Scientist: A glutamate set among leucines marks this site on the cell wall hydrolase SleB domain-containing protein from Opitutus sp. ER46.

The target is: MSCLHAGAIPYIVPPETPQTFSPTRPSSIAAPSILVSIPKYELSDADRQTIAACLILEAASQGDFGMRAVMSVIRNRARELPELFVPTVMKGKQFSALNSVTSGRESLRRLVARAQRDRMWPVALRIVDEAAGPKWHDPTGGATHYTRTGERTTWTRSLARTTTIGRHAFYR

The starting nanobody is: QVQLVESGGGLVQAGGSLRLSCAASGFTISSTYVYWYRQAPGKEREWVAAITSRRGRTEYADSVKGRFTISRDNAKNTVYLQMNSLKPEDTAVYYCYVYRGGDYWGQGTQVTVSA

A model of the two together, with the target as the first chain:
Amino acid sequence: MSCLHAGAIPYIVPPETPQTFSPTRPSSIAAPSILVSIPKYELSDADRQTIAACLILEAASQGDFGMRAVMSVIRNRARELPELFVPTVMKGKQFSALNSVTSGRESLRRLVARAQRDRMWPVALRIVDEAAGPKWHDPTGGATHYTRTGERTTWTRSLARTTTIGRHAFYR
Amino acid sequence: QVQLVESGGGLVQAGGSLRLSCAASGFTISSTYVYWYRQAPGKEREWVAAITSRRGRTEYADSVKGRFTISRDNAKNTVYLQMNSLKPEDTAVYYCYVYRGGDYWGQGTQVTVSA
């Protein structure tokens, strides 16, 4: 199981260097400090909705902070690359909330429609947009896994517990 | 209108190779994420591989990593799944899939791997 680090590495840094870079950028080049322009990856509306739906169905009952914790796990598994957020949540058995879609029992459109009815939908969209942006605070200690508190799984014994947020225990 | 048509399935012996194609019409394949799924008889459909829009980054299920390769040919508006070192467990109907404000599945192509 690969472990992703906690929190985004800073991007704009002291007087001439860039901060956090995703591997999808051609960032091997430290351009002159005054002209570094790295194109940002922008999630489509469909992509934003897919990730927000995952947050809602996994953690809406745990509010903003709980959804941010789940978003951090998504980011860590996606190696902090926004273009990998959707494949990360659509990979089978990674997020139980999407199992109905990844197994073919439910369309993604229908799942998104269910999630959009939750009062926390605007909050989830904001969290997704922030996670795709240049700065993000990871409250999970770099977690790549989580489960409901009190549940045991085969992998909980092989990973280090990092924290508990809401009803979820986080591991790396 | 969005359409996906899979082809390239067939019967192959274990250890063999097959290349599946997913030809897209009604949209530009590089403008969306494209996924391969598969479904074996009596089992739930499972994710196999994905290729992202524009930059074409790839992701794979653990069960196929190192054996399967997803790729894209923008000139032919087609995504491929190269399947090597095939095992009987890879026997399934393979589907390509996109989400573009709605769910779009191809009709599927059968892959059968004999022992």
């Amino acid at each position: 199981m690969s472990c992703l680090h906690a929190g985004a590495i800073p991007y704009i840094v002291p007087p001439e260097t860039p901060q956090t870079f995703s591997p999808t950028r051609p960032s091997s080049i430290a351009a002159p400090s005054i002209l570094v322009s790295i194109p940002k990856y922008e999630l489509s509306d469909a992509d934003r909705q897919t990730i927000a739906a995952c947050l809602i169905l996994e953690a809406a009952s745990q509010g903003d902070f709980g959804m941010r914790a789940v978003m951090s796990v998504i980011r860590n598994r996606a190696r902090e690359l926004p273009e990998l957020f959707v494949p990360t949540v659509m990979k089978g058995k990674q997020f139980s909330a999407l199992n109905s879609v990844t197994s073919g029992r439910e369309s993604l459109r229908r799942l998104v429609a269910r999630a959009q009815r939750d009062r926390m939908w605007p909050v989830a969209l904001r969290i997704v947009d922030e996670a795709a942006g240049p700065k993000w605070h990871d409250p999970t200690g770099g977690a790549t896994h989580y489960t409901r508190t009190g549940e045991r799984t085969t992998w909980t014994r092989s990973l280090a517990r990092t924290t508990t947020i809401g009803r979820h225990a986080f591991y790396r | 209108q969005v359409q996906l048509v899979e082809s390239g399935g067939g019967l192959v012996q274990a250890g063999g190779s097959l290349r599946l194609s997913c030809a897209a019409s009604g949209f530009t394949i590089s403008s969306t994420y494209v996924y391969w799924y598969r479904q074996a008889p009596g089992k739930e459909r499972e994710w196999v591989a994905a290729i992202t829009s524009r930059r074409g980054r790839t992701e794979y299920a653990d069960s196929v990593k190192g054996r399967f390769t997803i790729s894209r040919d923008n000139a032919k508006n087609t995504v491929y799944l190269q399947m090597n070192s095939l095992k009987p467990e890879d026997t399934a109907v393979y589907y390509c899939y996109v989400y573009r404000g709605g769910d779009y599945w191809g009709q599927g192509t059968q892959v059968t791997v004999s022992a």

Numbering runs sequentially along each chain. How do they meet?

Colleague: Every structure and outcome here is computed, with nothing measured. That glutamate, target E83, forms salt bridges with binder R55 and R57 in CDR2. CDR1 lies against target V86, P87 and M90, while CDR3 reaches L108 and R109. Each trial mutates the parent, the best binder so far.

Scientist: What happens with R57→H and E59→F?

Colleague: R57 rests on target L81, E83 and L84; E59 touches L84 and pairs with target R79. The variant scores far below the parent. No reliable pose emerges, perhaps because both salt bridges are removed together.

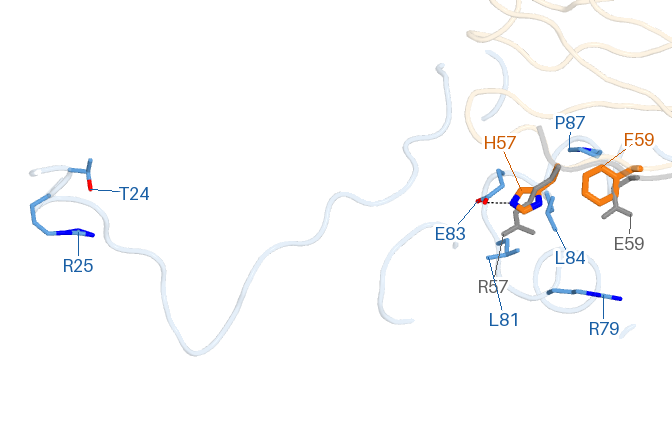
R57→H and E59→F near target R79, E83 and L84, with old side chains gray, new ones orange and target residues blue. Each close-up shows one of several predicted models, with close polar atoms joined by dashes; the text follows the consensus of the predictions, so the two can differ.

Scientist: And R57→Y with G101→D?

Colleague: R57 has those same contacts, and G101 grazes target R109. This scores above the parent and replaces it. Y57 covers target L81, E83 and L84 without the salt bridge, binder T52 gains packing, and D101 stays peripheral. An aromatic ring plausibly suits the leucines, though either mutation could be responsible.

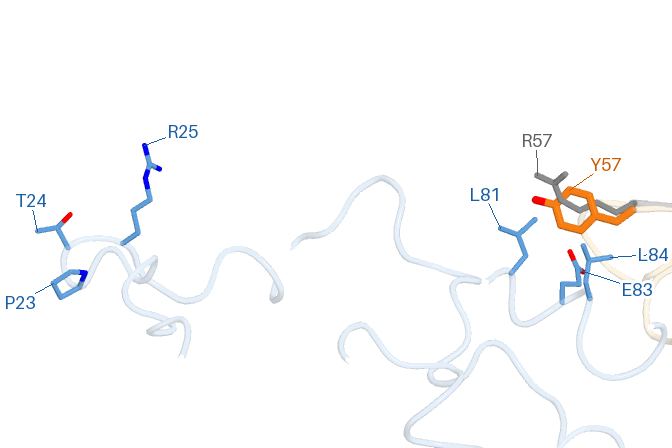
R57→Y beside target L81, E83 and L84.

Scientist: What about Y33→R and Y99→N?

Colleague: Y33 contacts target D47, E83, V86 and P87; Y99 lies against target A46, L108 and R109. The pair scores far below the parent. In a shifted pose, R33 forms a salt bridge with D47, but N99 keeps only L108. The new charge pair probably cannot repay the lost aromatic packing.

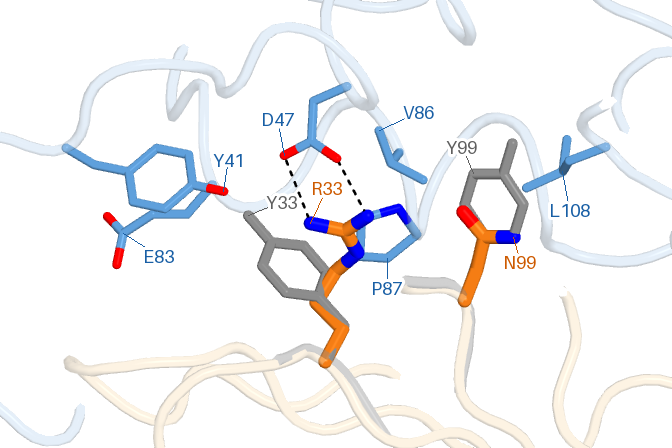
Y33→R and Y99→N near target D47 and L108, with the old binder laid onto the new pose.

Scientist: How do S53→N and Y57→E fare?

Colleague: S53 hydrogen-bonds to target E83, which Y57 covers along with the neighboring leucines. They score far below the parent. The pose is uncertain, but a glutamate placed beside E83 may be repelled.

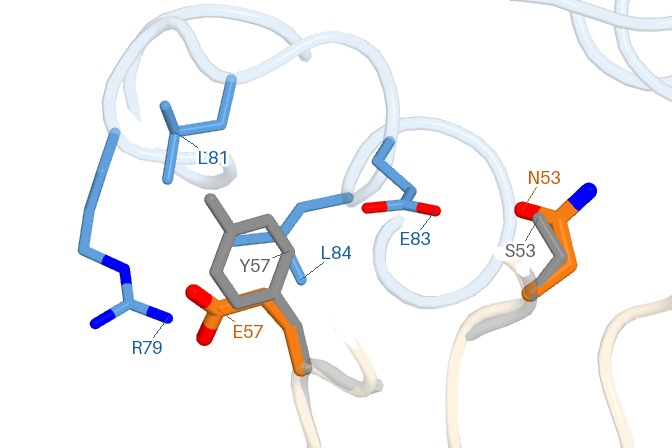
S53→N and Y57→E laid onto the parent's pose, near target E83 and L84.

Scientist: Suppose the mutations are Y33→D and D103→N?

Colleague: Y33 adds a hydrogen bond to target E83's backbone to its packing. D103 touches target S107 and L108 and bonds to the backbone of L108 and R109. This trial scores below the parent. The binder shifts, D33 hardly reaches the target, and N103 retains only S107. Aspartate likely suits the acidic surroundings of position 33 poorly, while neutral asparagine may hold backbone amides less well.

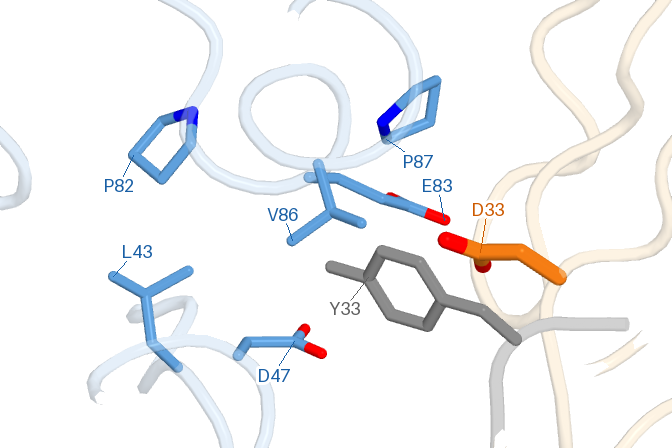
Y33→D among target D47, E83, V86 and P87.

Scientist: What of E59→L with D103→Y?

Colleague: E59 now only skims target R79, L84, P87 and K91, whereas D103 makes those backbone bonds. The result scores far below the parent. There is no dependable pose to read; tyrosine may be unable to replace a compact carboxylate against the backbone.

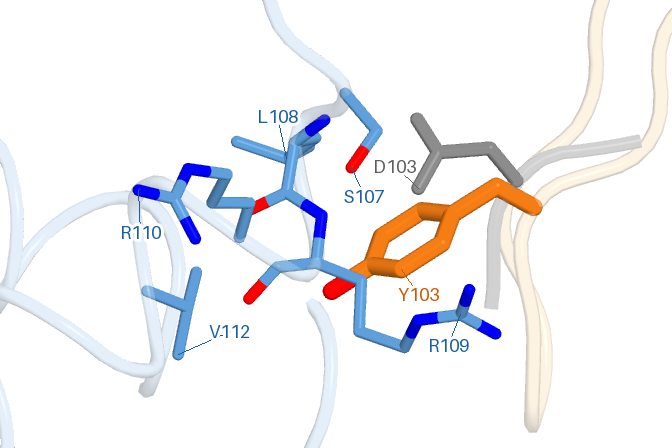
D103→Y laid onto the parent's pose, near target S107, L108 and R109.

Scientist: And T52→L with Y99→F?

Colleague: T52 sits against target E83 and P87, and Y99 against A46, L108 and R109. Together they score far below the parent, with no settled placement. Leucine might crowd the interface, or the tyrosine hydroxyl might matter, but the contacts cannot decide this.

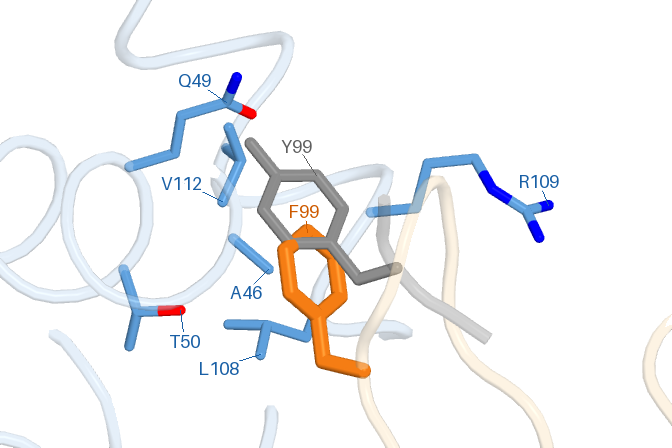
Y99→F near target A46, T50, L108 and R109.

Scientist: What do Y57→P and G102→L do?

Colleague: Y57 covers target L81, E83 and L84, and G102 brushes target R109. This variant scores far below the parent. Its pose is unresolved; adding proline and removing glycine could each distort a binding loop.

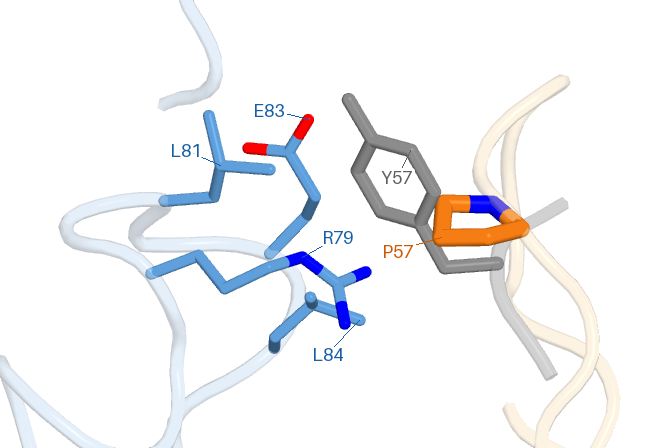
Y57→P beside target L81, E83 and L84.

Scientist: How about R54→V and R100→K?

Colleague: R54's backbone hydrogen-bonds to target E83, while R100 scarcely meets target A46. The pair scores below the parent. The pose moves, V54 loses that bond, and K100 remains marginal. Other hydrogen bonds appear, so the contacts do not clearly explain the drop.

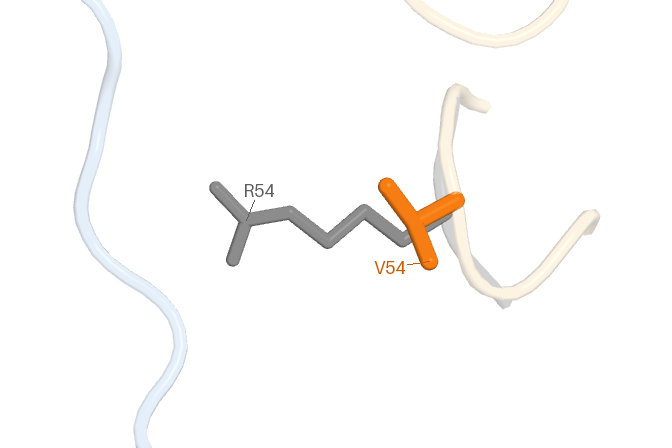
R54→V, with the old binder laid onto the new pose and no target residue close enough to draw.

Scientist: What follows from Y33→H and R54→K?

Colleague: Y33 contacts target D47, E83, V86 and P87, and R54 has its backbone bond to E83. This scores far above the parent, and both mutations carry forward. In a shifted pose, H33 hydrogen-bonds to D47 while still touching V86 and P87. K54 makes little contact, binder S53 bonds to target Y41, and binder E44 pairs with target K93. A smaller polar ring may fit this partly acidic, partly nonpolar patch, though its effect is not isolated.

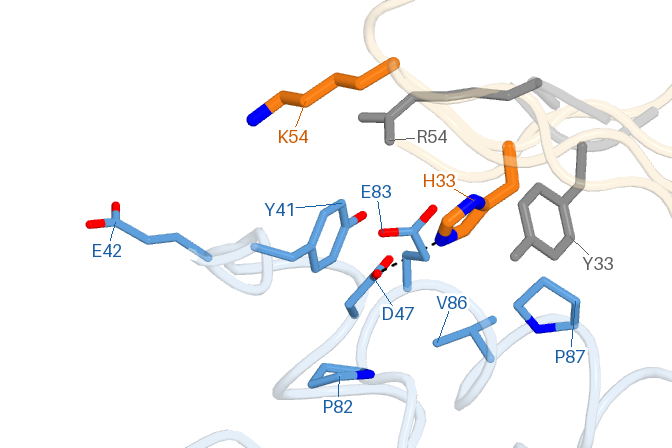
Y33→H and R54→K near target Y41, D47, V86 and P87.

Scientist: And T52→Y with Y99→V?

Colleague: T52 now only brushes target E83, L84 and P87; Y99 still holds A46, L108 and R109. The combination scores far below the parent. Y52 settles on L84 and P87, V99 moves to target V86 and M90, and binder H33 loses its bond to target D47. Added bulk at one position and lost reach at the other seem to displace the binder.

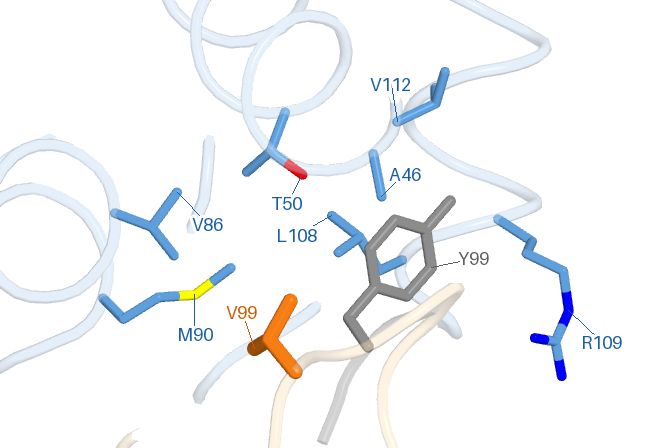
Y99→V among target A46, V86, M90 and L108.

Scientist: Where do Y57→F and T58→P land?

Colleague: Y57 lies on target L81, E83 and L84, and T58 has no lasting contact. They score about level with the parent, which stays. F57 keeps the same partners and P58 gains none, suggesting the hydroxyl at 57 is dispensable.

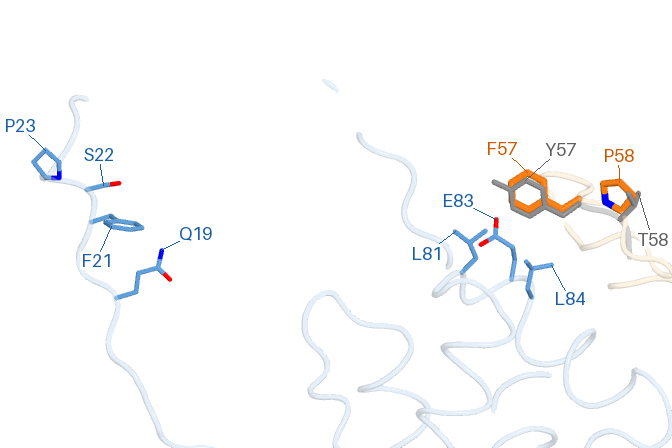
Y57→F and T58→P near target L81, E83 and L84.

Scientist: What about Y35→H and E59→M?

Colleague: Y35 rests on target P87 and M90, while E59 just reaches L84 and K91. This trial scores above the parent and becomes the new one. The pose adjusts: H35 keeps M90, M59 lies along target L84, P87, T88 and K91, and binder W47, A50 and T52 gain packing. Flexible methionine may follow this largely nonpolar surface better than phenylalanine or leucine, though each came with a different second mutation.

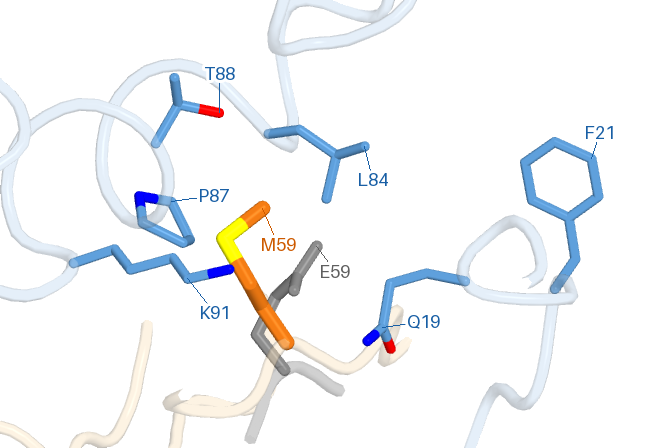
E59→M beside target L84, P87, T88 and K91.

Scientist: How do R55→H and Y57→K compare?

Colleague: R55 hydrogen-bonds to target P39's backbone and, through its own backbone, to E83. Y57 covers target L81, E83 and L84. The variant scores roughly even with the parent and is not kept. H55 bonds to E83, and K57 preserves the packing, probably through its long hydrocarbon stem.

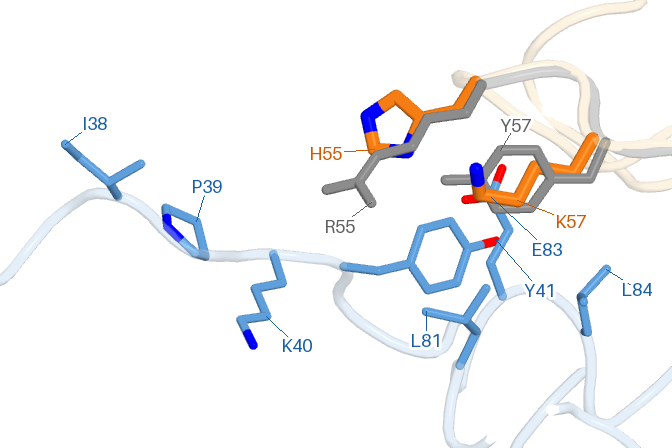
R55→H and Y57→K near target P39, L81, E83 and L84.

Scientist: And S53→W with Y99→W?

Colleague: S53 hydrogen-bonds to target Y41, and Y99 contacts A46, L108 and R109. This scores below the parent. W99 keeps those partners and adds hydrogen bonds to target T50 and A46's backbone. W53 leans on target E83 instead of bonding to Y41, and binder R55 loses target P39, so the cost may lie in CDR2.

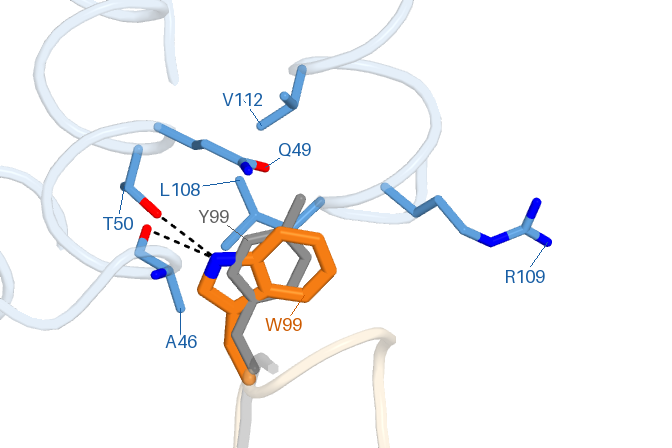
Y99→W near target A46, T50, L108 and R109.

Scientist: Which design is best overall?

Colleague: The one carrying Y33→H, Y35→H, R54→K, R57→Y, E59→M and G101→D. It scores far above the start, with a confidently predicted interface.

Its sequence is: QVQLVESGGGLVQAGGSLRLSCAASGFTISSTHVHWYRQAPGKEREWVAAITSKRGYTMYADSVKGRFTISRDNAKNTVYLQMNSLKPEDTAVYYCYVYRDGDYWGQGTQVTVSA

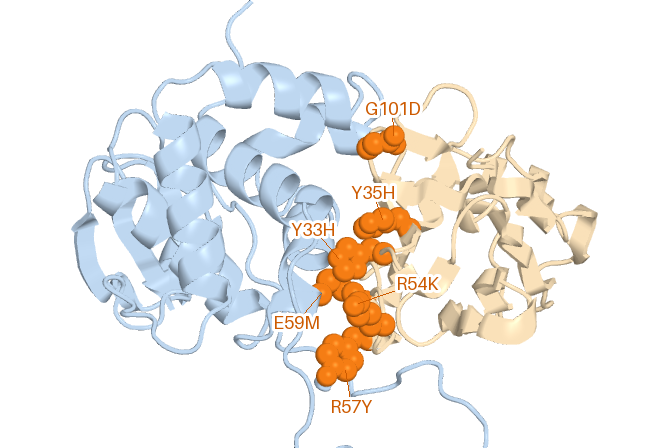
The final complex, with the target pale blue, the binder pale orange and side chains changed from the start as orange spheres.

Scientist: So what does this target want from a binder?

Colleague: The mutations came in pairs, so individual preferences remain inferences. The predictions favor a compact polar ring at binder 33, bonding to target D47, and histidine at 35 against target M90. Position 57 suits a six-membered aromatic ring or lysine across target L81, E83 and L84, and 59 suits a flexible nonpolar chain along target L84 to K91. Small hydroxyl residues at 52 and 53 bond to target E83 and Y41. In CDR3, the predictions favor keeping Y99 for packing and D103 for backbone hydrogen bonds at target L108 and R109.

They disfavor acids at binder 33 or 57, arginine at 33, proline at 57, bulk at 52 or 53, and smaller side chains at 99. An extra salt bridge or hydrogen bond does not ensure better predicted binding when established contacts are lost.